The target is a bacterial protein related to methylated-DNA--protein-cysteine methyltransferases, possibly a single domain of it. Its site is a patch of helices and loops where nonpolar side chains lie beside charged ones, and the binder is a nanobody. All structures and binding effects described here are computed, and none is measured.

Target sequence: MANVDRPFEAVWKIVKKIPRGRVATYGQISQLIGRRLTPVGVGWAIRAAGDDRIPWQRVVNASGGISTDDQHPGLQRAMLEAEGVRFERDGRIDLARYGWKPRLR

Starting nanobody: EVQLVESGGGVVQPGRSLRLSCAASGFLLSSSGAHWVRQAPGKGLEWIGNIDRYGGTDYNPSLKSLVTISRDDSTNTLYLQMNSLRAEDTAIYYCAKSEPYNPEDESPHIKVYWGKGTLVTVSS

In silico complex, binder last:
């Protein structure tokens, strides 16, 4: 029985499916890969892509928050705004509006 | 050790073109992607686009017809070509590079290195 025993690759395939203008949480991705990784593990899988080929900017935390760079809301926010995502005044994204709702099997 | 130095800004008349440069050191553009971002007076950051390590580009849809990103791997330099400049293109232009960073307790972080920026003023 062939099984995906590379959970990092499973994360990358899911992240590539997130549409422009939509976001997914680390926990949502963890669930979509059958909890083979925790949400923190999903974060490390995204970083392990180690390049610019996955839409890492579309992955946010459970409250709709994004990682900040060293000083200001940074690159991730600017990329998401270019995709049409609007941020609330507190710097969070409204997950009800922008959350990705993939078709479940 | 990672450094990014933008140049080529200045005062230009509307309708003109301008090419900005970003000299990168401490990493190779052919091994990592890089971004152009701008900030107009009193506004937040606006992503312009990126170039990946294979030379593929992606752009902010609102700017796509006005800008072209390229690079020269022999000089490790990133370029931003801007055409048909308008007053609203007045901004500080930055190049940026991201890389993995240790996550905080709540969520992972991406480390972003920024240049100091180069000012472009479009004025009649």
């Amino acid at each position: 029985m062939a099984n995906v025993d590379r959970p990092f690759e499973a994360v990358w395939k899911i992240v590539k499916k997130i549409p422009r203008g939509r976001v997914a949480t680390y926990g949502q991705i963890s669930q979509l890969i059958g909890r083979r990784l925790t949400p923190v593990g999903v974060g490390w899988a995204i970083r392990a892509a180690g390049d610019d080929r996955i839409p890492w900017q579309r992955v946010v935390n459970a409250s709709g928050g994004i990682s900040t760079d060293d000083q200001h809301p940074g690159l991730q926010r600017a990329m998401l705004e270019a995709e049409g995502v609007r941020f609330e005044r507190d710097g969070r994204i409204d997950l009800a509006r922008y959350g990705w709702k993939p078709r479940l099997r | 050790e990672v450094q990014l130095v933008e140049s080529g800004g200045g005062v230009v008349q509307p309708g003109r073109s301008l090419r900005l440069s970003c000299a990168a050191s401490g990493f190779l553009l052919s091994s990592s992607g890089a971004h152009w971002v701008r900030q107009a007076p009193g506004k937040g950051l606006e992503w312009i686009g990126n170039i990946d390590r294979y030379g593929g580009t992606d752009y902010n849809p609102s700017l796509k017809s006005l800008v072209t990103i390229s690079r020269d791997d022999s000089t490790n330099t990133l370029y931003l070509q801007m055409n048909s400049l308008r007053a609203e293109d007045t901004a500080i232009y930055y190049c940026a590079k991201s890389e993995p960073y240790n996550p905080e307790d709540e969520s992972p972080h991406i480390k972003v290195y920024w240049g100091k920026g180069t000012l472009v003023t479009v004025s009649s």

Numbering runs sequentially along each chain, without an antibody scheme. At the start, binder His35, Trp47, Val112 and Trp114 cover target Leu75, Ala78, Met79 and Ala82, while the third complementarity-determining loop (CDR3) reaches target Trp44, Arg47 and Trp56. Each step alters the parent sequence, meaning the best design so far, and every swap is in the binder.

Step 1, P103N, replaces a CDR3 proline that rests on target Trp44. The variant ranks about the same and is not kept. Asn103 finds no lasting partner, which suggests that the proline contact is dispensable.

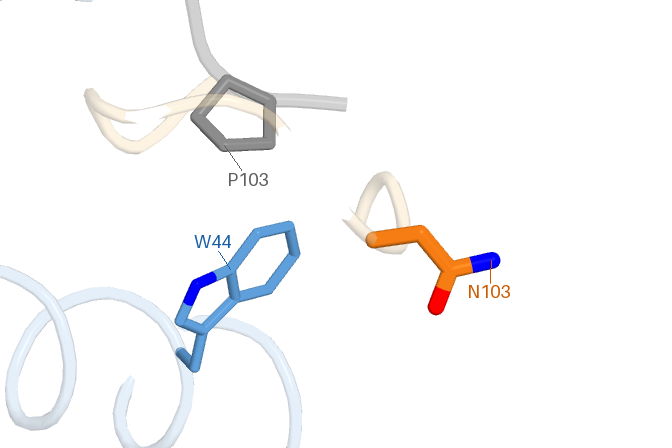
P103N beside target Trp44, with the old side chain overlaid in gray, the new one in orange and the target in blue. In every panel, a dashed line is a polar contact in that particular model; only those that persist from model to model count as bonds in the text.

Step 2 makes N102E in CDR3, where the asparagine grazes target Trp44 and Arg47. Predicted binding is essentially unchanged, and the parent sequence stays. Glu102 lies against Trp44 but forms no salt bridge with Arg47, so its charge may go unused.

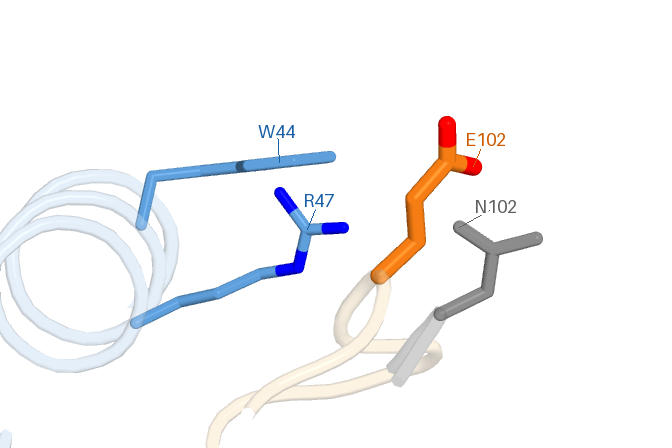
N102E with target Trp44 and Arg47.

In step 3, S98G removes a CDR3 side chain that lightly touches target Trp56 and Leu75. By the model, the variant is about as likely to bind, and it is set aside. The Gly98 backbone hydrogen-bonds to target Asp51, which binder His35 now also contacts, without evident benefit.

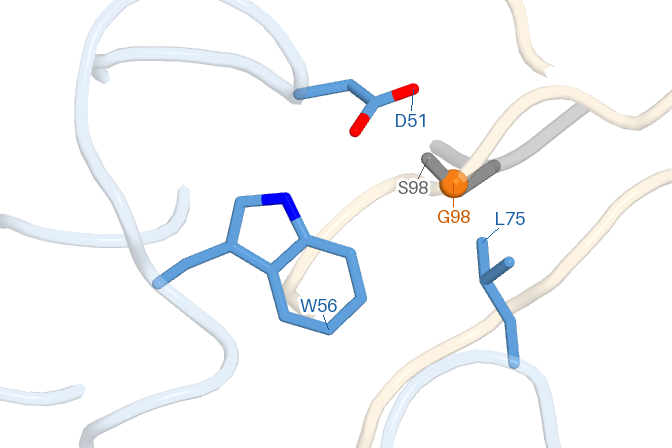
S98G with target Asp51, Trp56 and Leu75.

Step 4 combines H35I/S98W/P103K. His35 in CDR1 sits against target Leu75 and Met79, Ser98 skims target Trp56 and Leu75, and Pro103 meets target Trp44. The combination ranks far worse. No reliable binding arrangement emerges; tryptophan may crowd the interface, or the histidine may be missed, but the swaps cannot be separated.

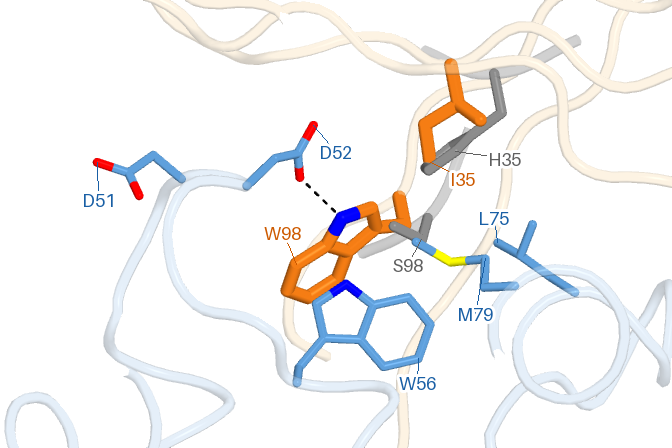
S98W and H35I with target Asp51, Asp52, Trp56, Leu75 and Met79.

Step 5, D58N/N102Y, changes a CDR2 aspartate salt-bridged to target Arg20 and the asparagine near target Trp44 and Arg47. The pair is predicted to boost binding and enters the parent sequence. Asn58 has no persistent contact, whereas Tyr102 leans on target Val40. Binder Ser98 gains a backbone hydrogen bond to target Asp51, and binder Ile110 reaches target Ser67. A better-seated CDR3 could explain the gain, though this step isolates neither swap.

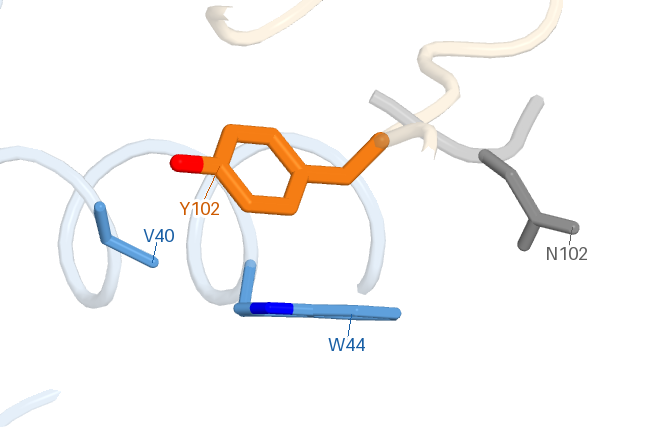
N102Y with target Val40 and Trp44.

Step 6 introduces A34E in CDR1, where alanine makes marginal contact with target Asp51. This variant ranks better and becomes the parent sequence, now carrying A34E/D58N/N102Y. Glu34 does not steadily touch the target, and binder Arg53 loses its packing against target Asp52, so the contacts do not explain the improvement.

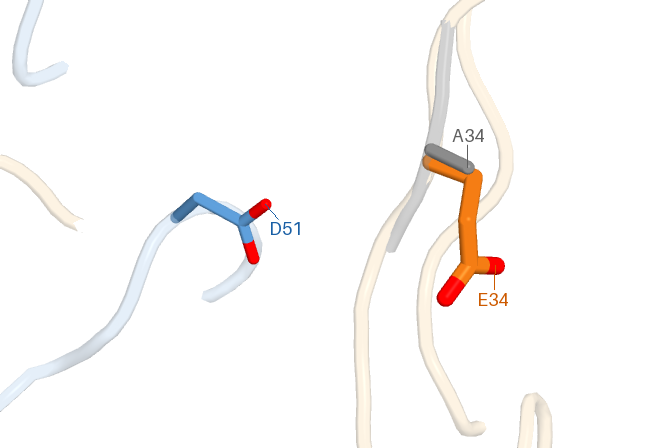
A34E with target Asp51.

In step 7, S98L replaces the serine whose backbone bonds to target Asp51. The swap is predicted to destabilize the complex and is dropped. Leu98 fits against target Asp51, Trp56 and Leu75, but binder Pro100 loses a contact with target Gly50. In this background, the added packing may come at the expense of the neighboring loop's fit.

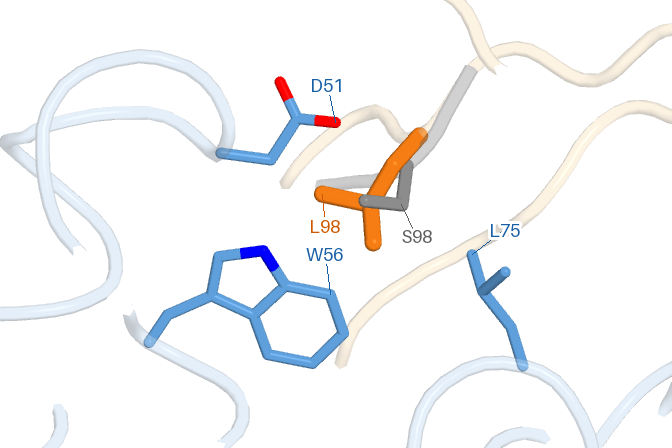
S98L with target Asp51, Trp56 and Leu75.

Step 8 is the reversion Y102N, removing a tyrosine that by now only brushes target Tyr26. By the model, binding becomes less likely, so tyrosine stays. Asn102 settles on target Trp44, and binder Pro100 again leaves target Gly50. Tyrosine thus helps in this parent sequence, perhaps through loop shape more than direct contact.

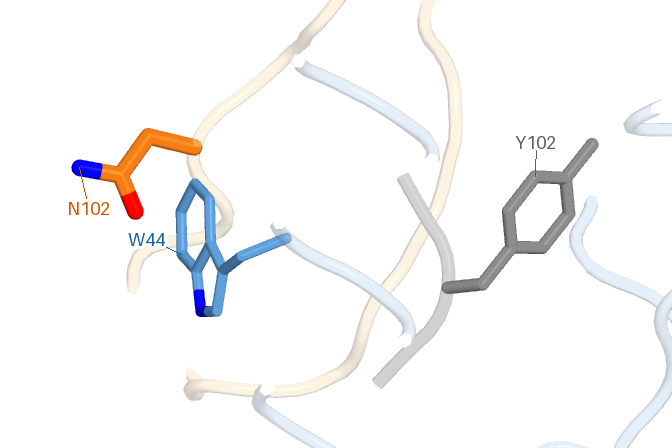
Y102N with target Trp44, the old binder overlaid on the new pose.

Step 9 pairs N50S/V112I. Asn50 in CDR2 grazes target Met79, and Val112 in CDR3 lies on target Asp69 and Leu75. Together the swaps are predicted to diminish binding sharply. Ser50 has no steady partner, Ile112 keeps only Leu75, and binder Ile110 loses target Ser67. New contacts from binder Ser98 to target Asp51 and binder Pro108 to target Arg47 do not compensate. Isoleucine may be too large here, although N50S could equally be responsible.

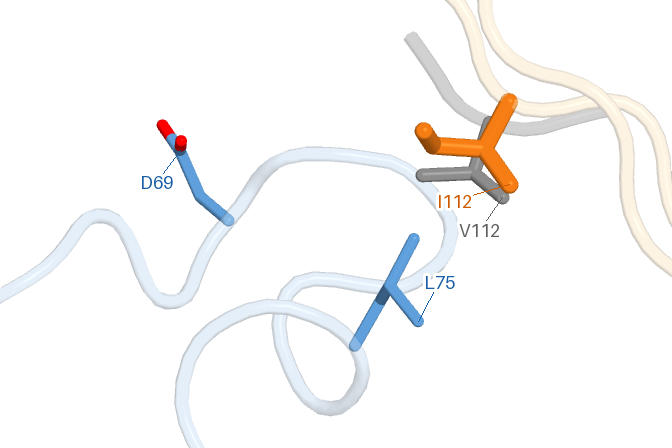
V112I with target Asp69 and Leu75.

Step 10 applies R53K/S98G/Y102W. Binder Arg53, in CDR2, holds target Asp52 by a salt bridge and a backbone hydrogen bond, and rests against the target's own Arg53. Ser98 bonds to target Asp51, and Tyr102 skims target Tyr26. The variant is far less likely to bind, by the model. It cannot be placed on the target with confidence, which leaves the cause unresolved.

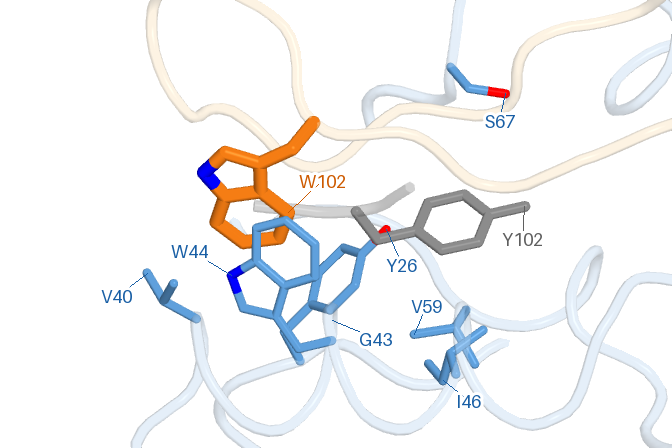
Y102W laid onto the earlier pose, with target residues including Tyr26, Val40 and Trp44.

In step 11, Y102N/E104F alters two CDR3 neighbors of target Tyr26, which the tyrosine touches faintly and the glutamate more fully. The result ranks worse. Asn102 only grazes target Trp44 and Arg47, Phe104 finds no stable contact, and binder Ser98 and Pro100 lose their links to target Asp51 and Gly50, respectively. Since Y102N alone is already unfavorable, the effect of phenylalanine is unclear.

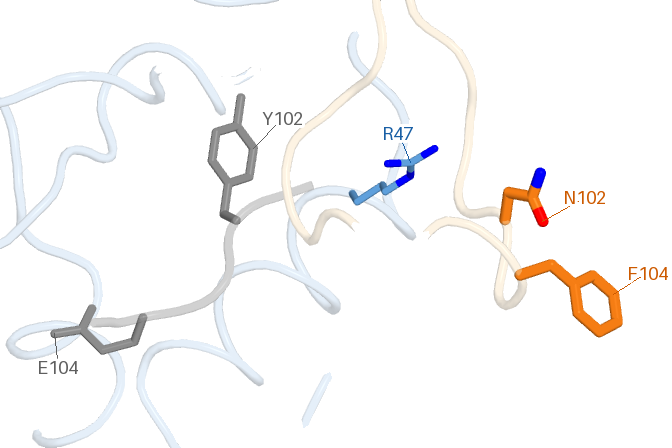
Y102N/E104F with target Arg47, the old binder overlaid on the new pose.

Step 12 makes G33A/Y101R/Y102F. The Gly33 backbone in CDR1 hydrogen-bonds to target Asp52, Tyr101 lightly meets target Trp44 and Arg47, and Tyr102 brushes target Tyr26. These swaps are predicted to diminish binding. Ala33 lacks the hydrogen bond and just reaches target Asp51, Arg101 grazes Arg47, and Phe102 lies against it. Binder Pro100 also leaves target Gly50. The lost bond or the meeting of two positive charges might contribute.

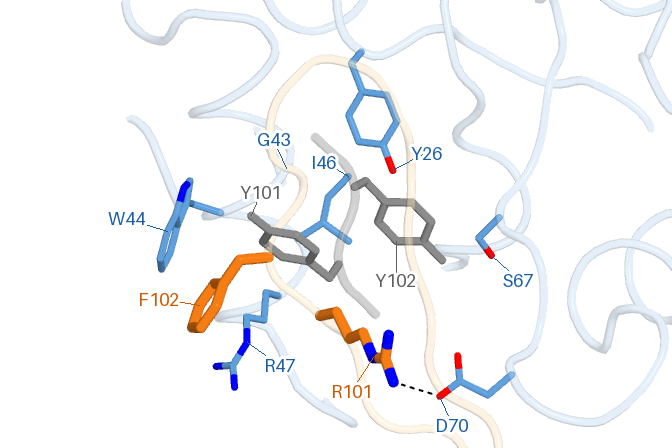
Y101R and Y102F with target residues including Tyr26, Trp44 and Arg47.

Step 13, K97R/Y102T/E104D, changes a CDR3 lysine with no regular target contact and both neighbors of target Tyr26. The set is predicted to destabilize the complex strongly. Arg97 remains unengaged, Thr102 rests on target Trp44, Asp104 scarcely reaches target Val40, and binder Pro100 loses target Gly50. The two shorter side chains may let the loop drift from Tyr26.

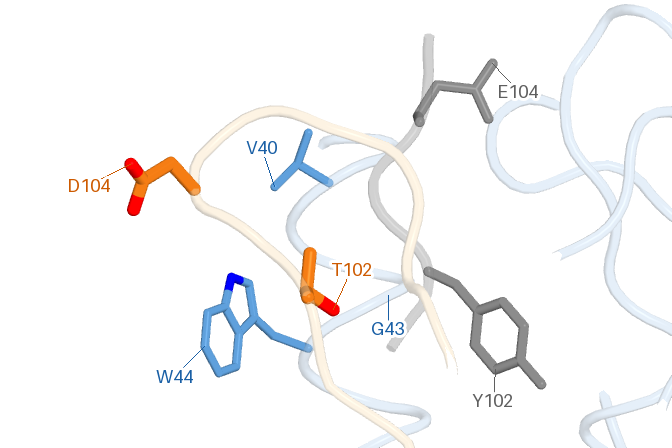
Y102T and E104D with target Val40, Gly43 and Trp44, the old binder overlaid on the new pose.

In step 14, P100D replaces the CDR3 proline nestled against target Gly50 and Asp51. It ranks far worse. Asp100 makes only glancing contact with target Arg47, and binder Ser98 loses its bond to Asp51. A carboxylate beside that acidic target loop is plausibly repelled, and it supplies little of proline's nonpolar surface.

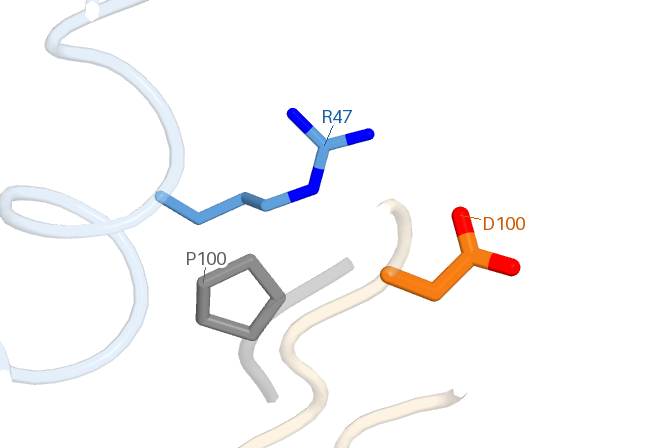
P100D with target Arg47, the old binder overlaid on the new pose.

Step 15 combines R53I/S98R/E99D. Binder Arg53 engages target Asp52 and Arg53, Ser98 bonds to target Asp51, and Glu99 in CDR3 has no steady partner. Predicted stability is about level, and the parent sequence stays. In a shifted pose, Ile53 hardly meets Asp52, while Arg98 lies on target Gly50 and Trp56 and hydrogen-bonds to the backbone of target Arg47. That arginine also gains a salt bridge from Asp99 and a backbone hydrogen bond with binder His109. These gains may offset the loss in CDR2.

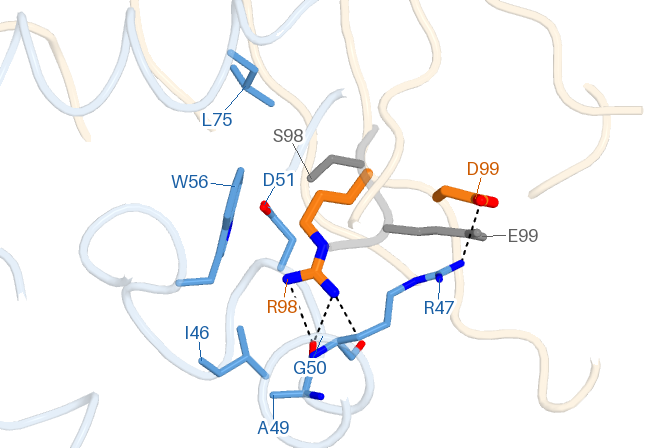
S98R and E99D with target residues including Arg47, Gly50, Asp51 and Trp56.

Step 16 makes P100Y/E106S/I110H, all in CDR3. Pro100 contacts target Gly50 and Asp51, Glu106 is unengaged, and Ile110 rests on target Trp56 and Ser67 while pairing backbones with target Thr68. The variant ranks about the same and is not kept. Tyr100 hydrogen-bonds to target Tyr26 and covers target Ile46 and Arg47, Ser106 stays free, and His110 keeps Trp56 while hydrogen-bonding to Ser67. The new contacts may balance those lost, including the bond from binder Ser98 to Asp51.

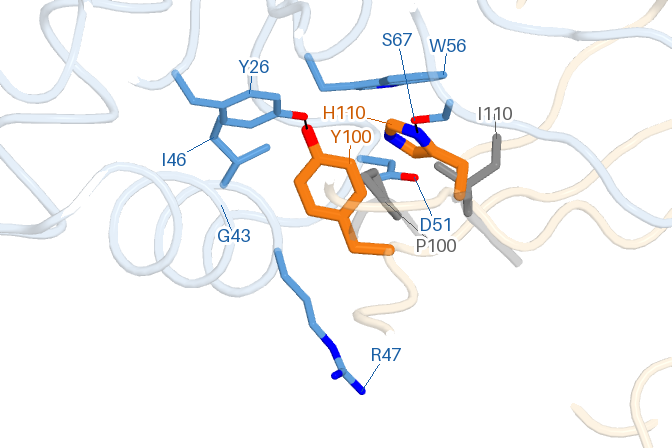
P100Y and I110H with target residues including Tyr26, Arg47, Trp56 and Ser67.

Step 17 applies E34A/S98L/Y102N. Glu34 has no lasting contact, Ser98 bonds to target Asp51, and Tyr102 grazes target Tyr26. The trio is predicted to stabilize the complex and is carried forward. The pose shifts, with Leu98 against target Asp51 and Trp56, Ala34 unengaged, and Asn102 skimming target Trp44 and Arg47. Binder His35 gains target Asp51, binder Tyr101 gains target Ala48, and binder Asp105 forms a salt bridge with Arg47, while contacts with target Gly50, Ser67 and Asp69 are lost. Steps 6 to 8 disfavor each of these swaps singly, so the benefit appears to depend on their combination, perhaps through the new pose.

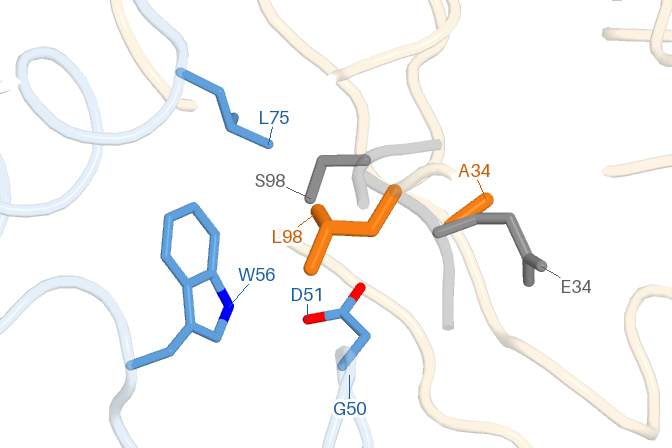
S98L and E34A with target Gly50, Asp51, Trp56 and Leu75.

The design from step 17 is the best overall. It differs from the start only by D58N/S98L, yet ranks far better and has a confidently predicted interface.

Final nanobody: EVQLVESGGGVVQPGRSLRLSCAASGFLLSSSGAHWVRQAPGKGLEWIGNIDRYGGTNYNPSLKSLVTISRDDSTNTLYLQMNSLRAEDTAIYYCAKLEPYNPEDESPHIKVYWGKGTLVTVSS

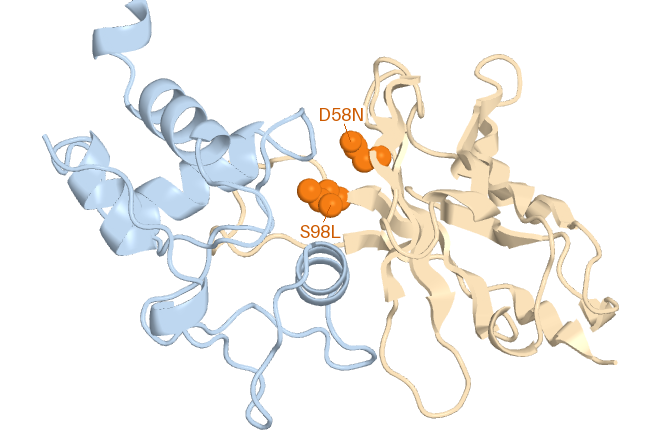
The whole final complex, with the target in pale blue, the binder in pale orange and the side chains of D58N/S98L as orange spheres.

The predictions favor a binder that covers the target's nonpolar helix face with rings and aliphatic groups: binder Trp47 on target Ala78, Met79 and Ala82, and binder His35, Val112 and Trp114 around target Leu75. The target's acidic loop suits hydrogen-bond donors and positive charge, with binder His35 at Asp51 and binder Arg53 at Asp52. In CDR3, aliphatic Leu98 and Ile110 meet target Trp56, Tyr101 and Pro108 lie against target Trp44, and acidic Asp105 pairs with target Arg47. Neutral asparagine serves at binder position 58, where the salt bridge appears unnecessary.

The predictions disfavor aspartate at binder position 100 most clearly. Replacing binder Gly33, His35, Asn50, Glu104 or Val112 also warrants caution, although that evidence comes only from combined swaps. Preferences at positions 98 and 102 depend on context: serine and tyrosine are favored alongside Glu34, whereas the highest-ranked design joins leucine and asparagine with Ala34, so these three binder positions are best judged together.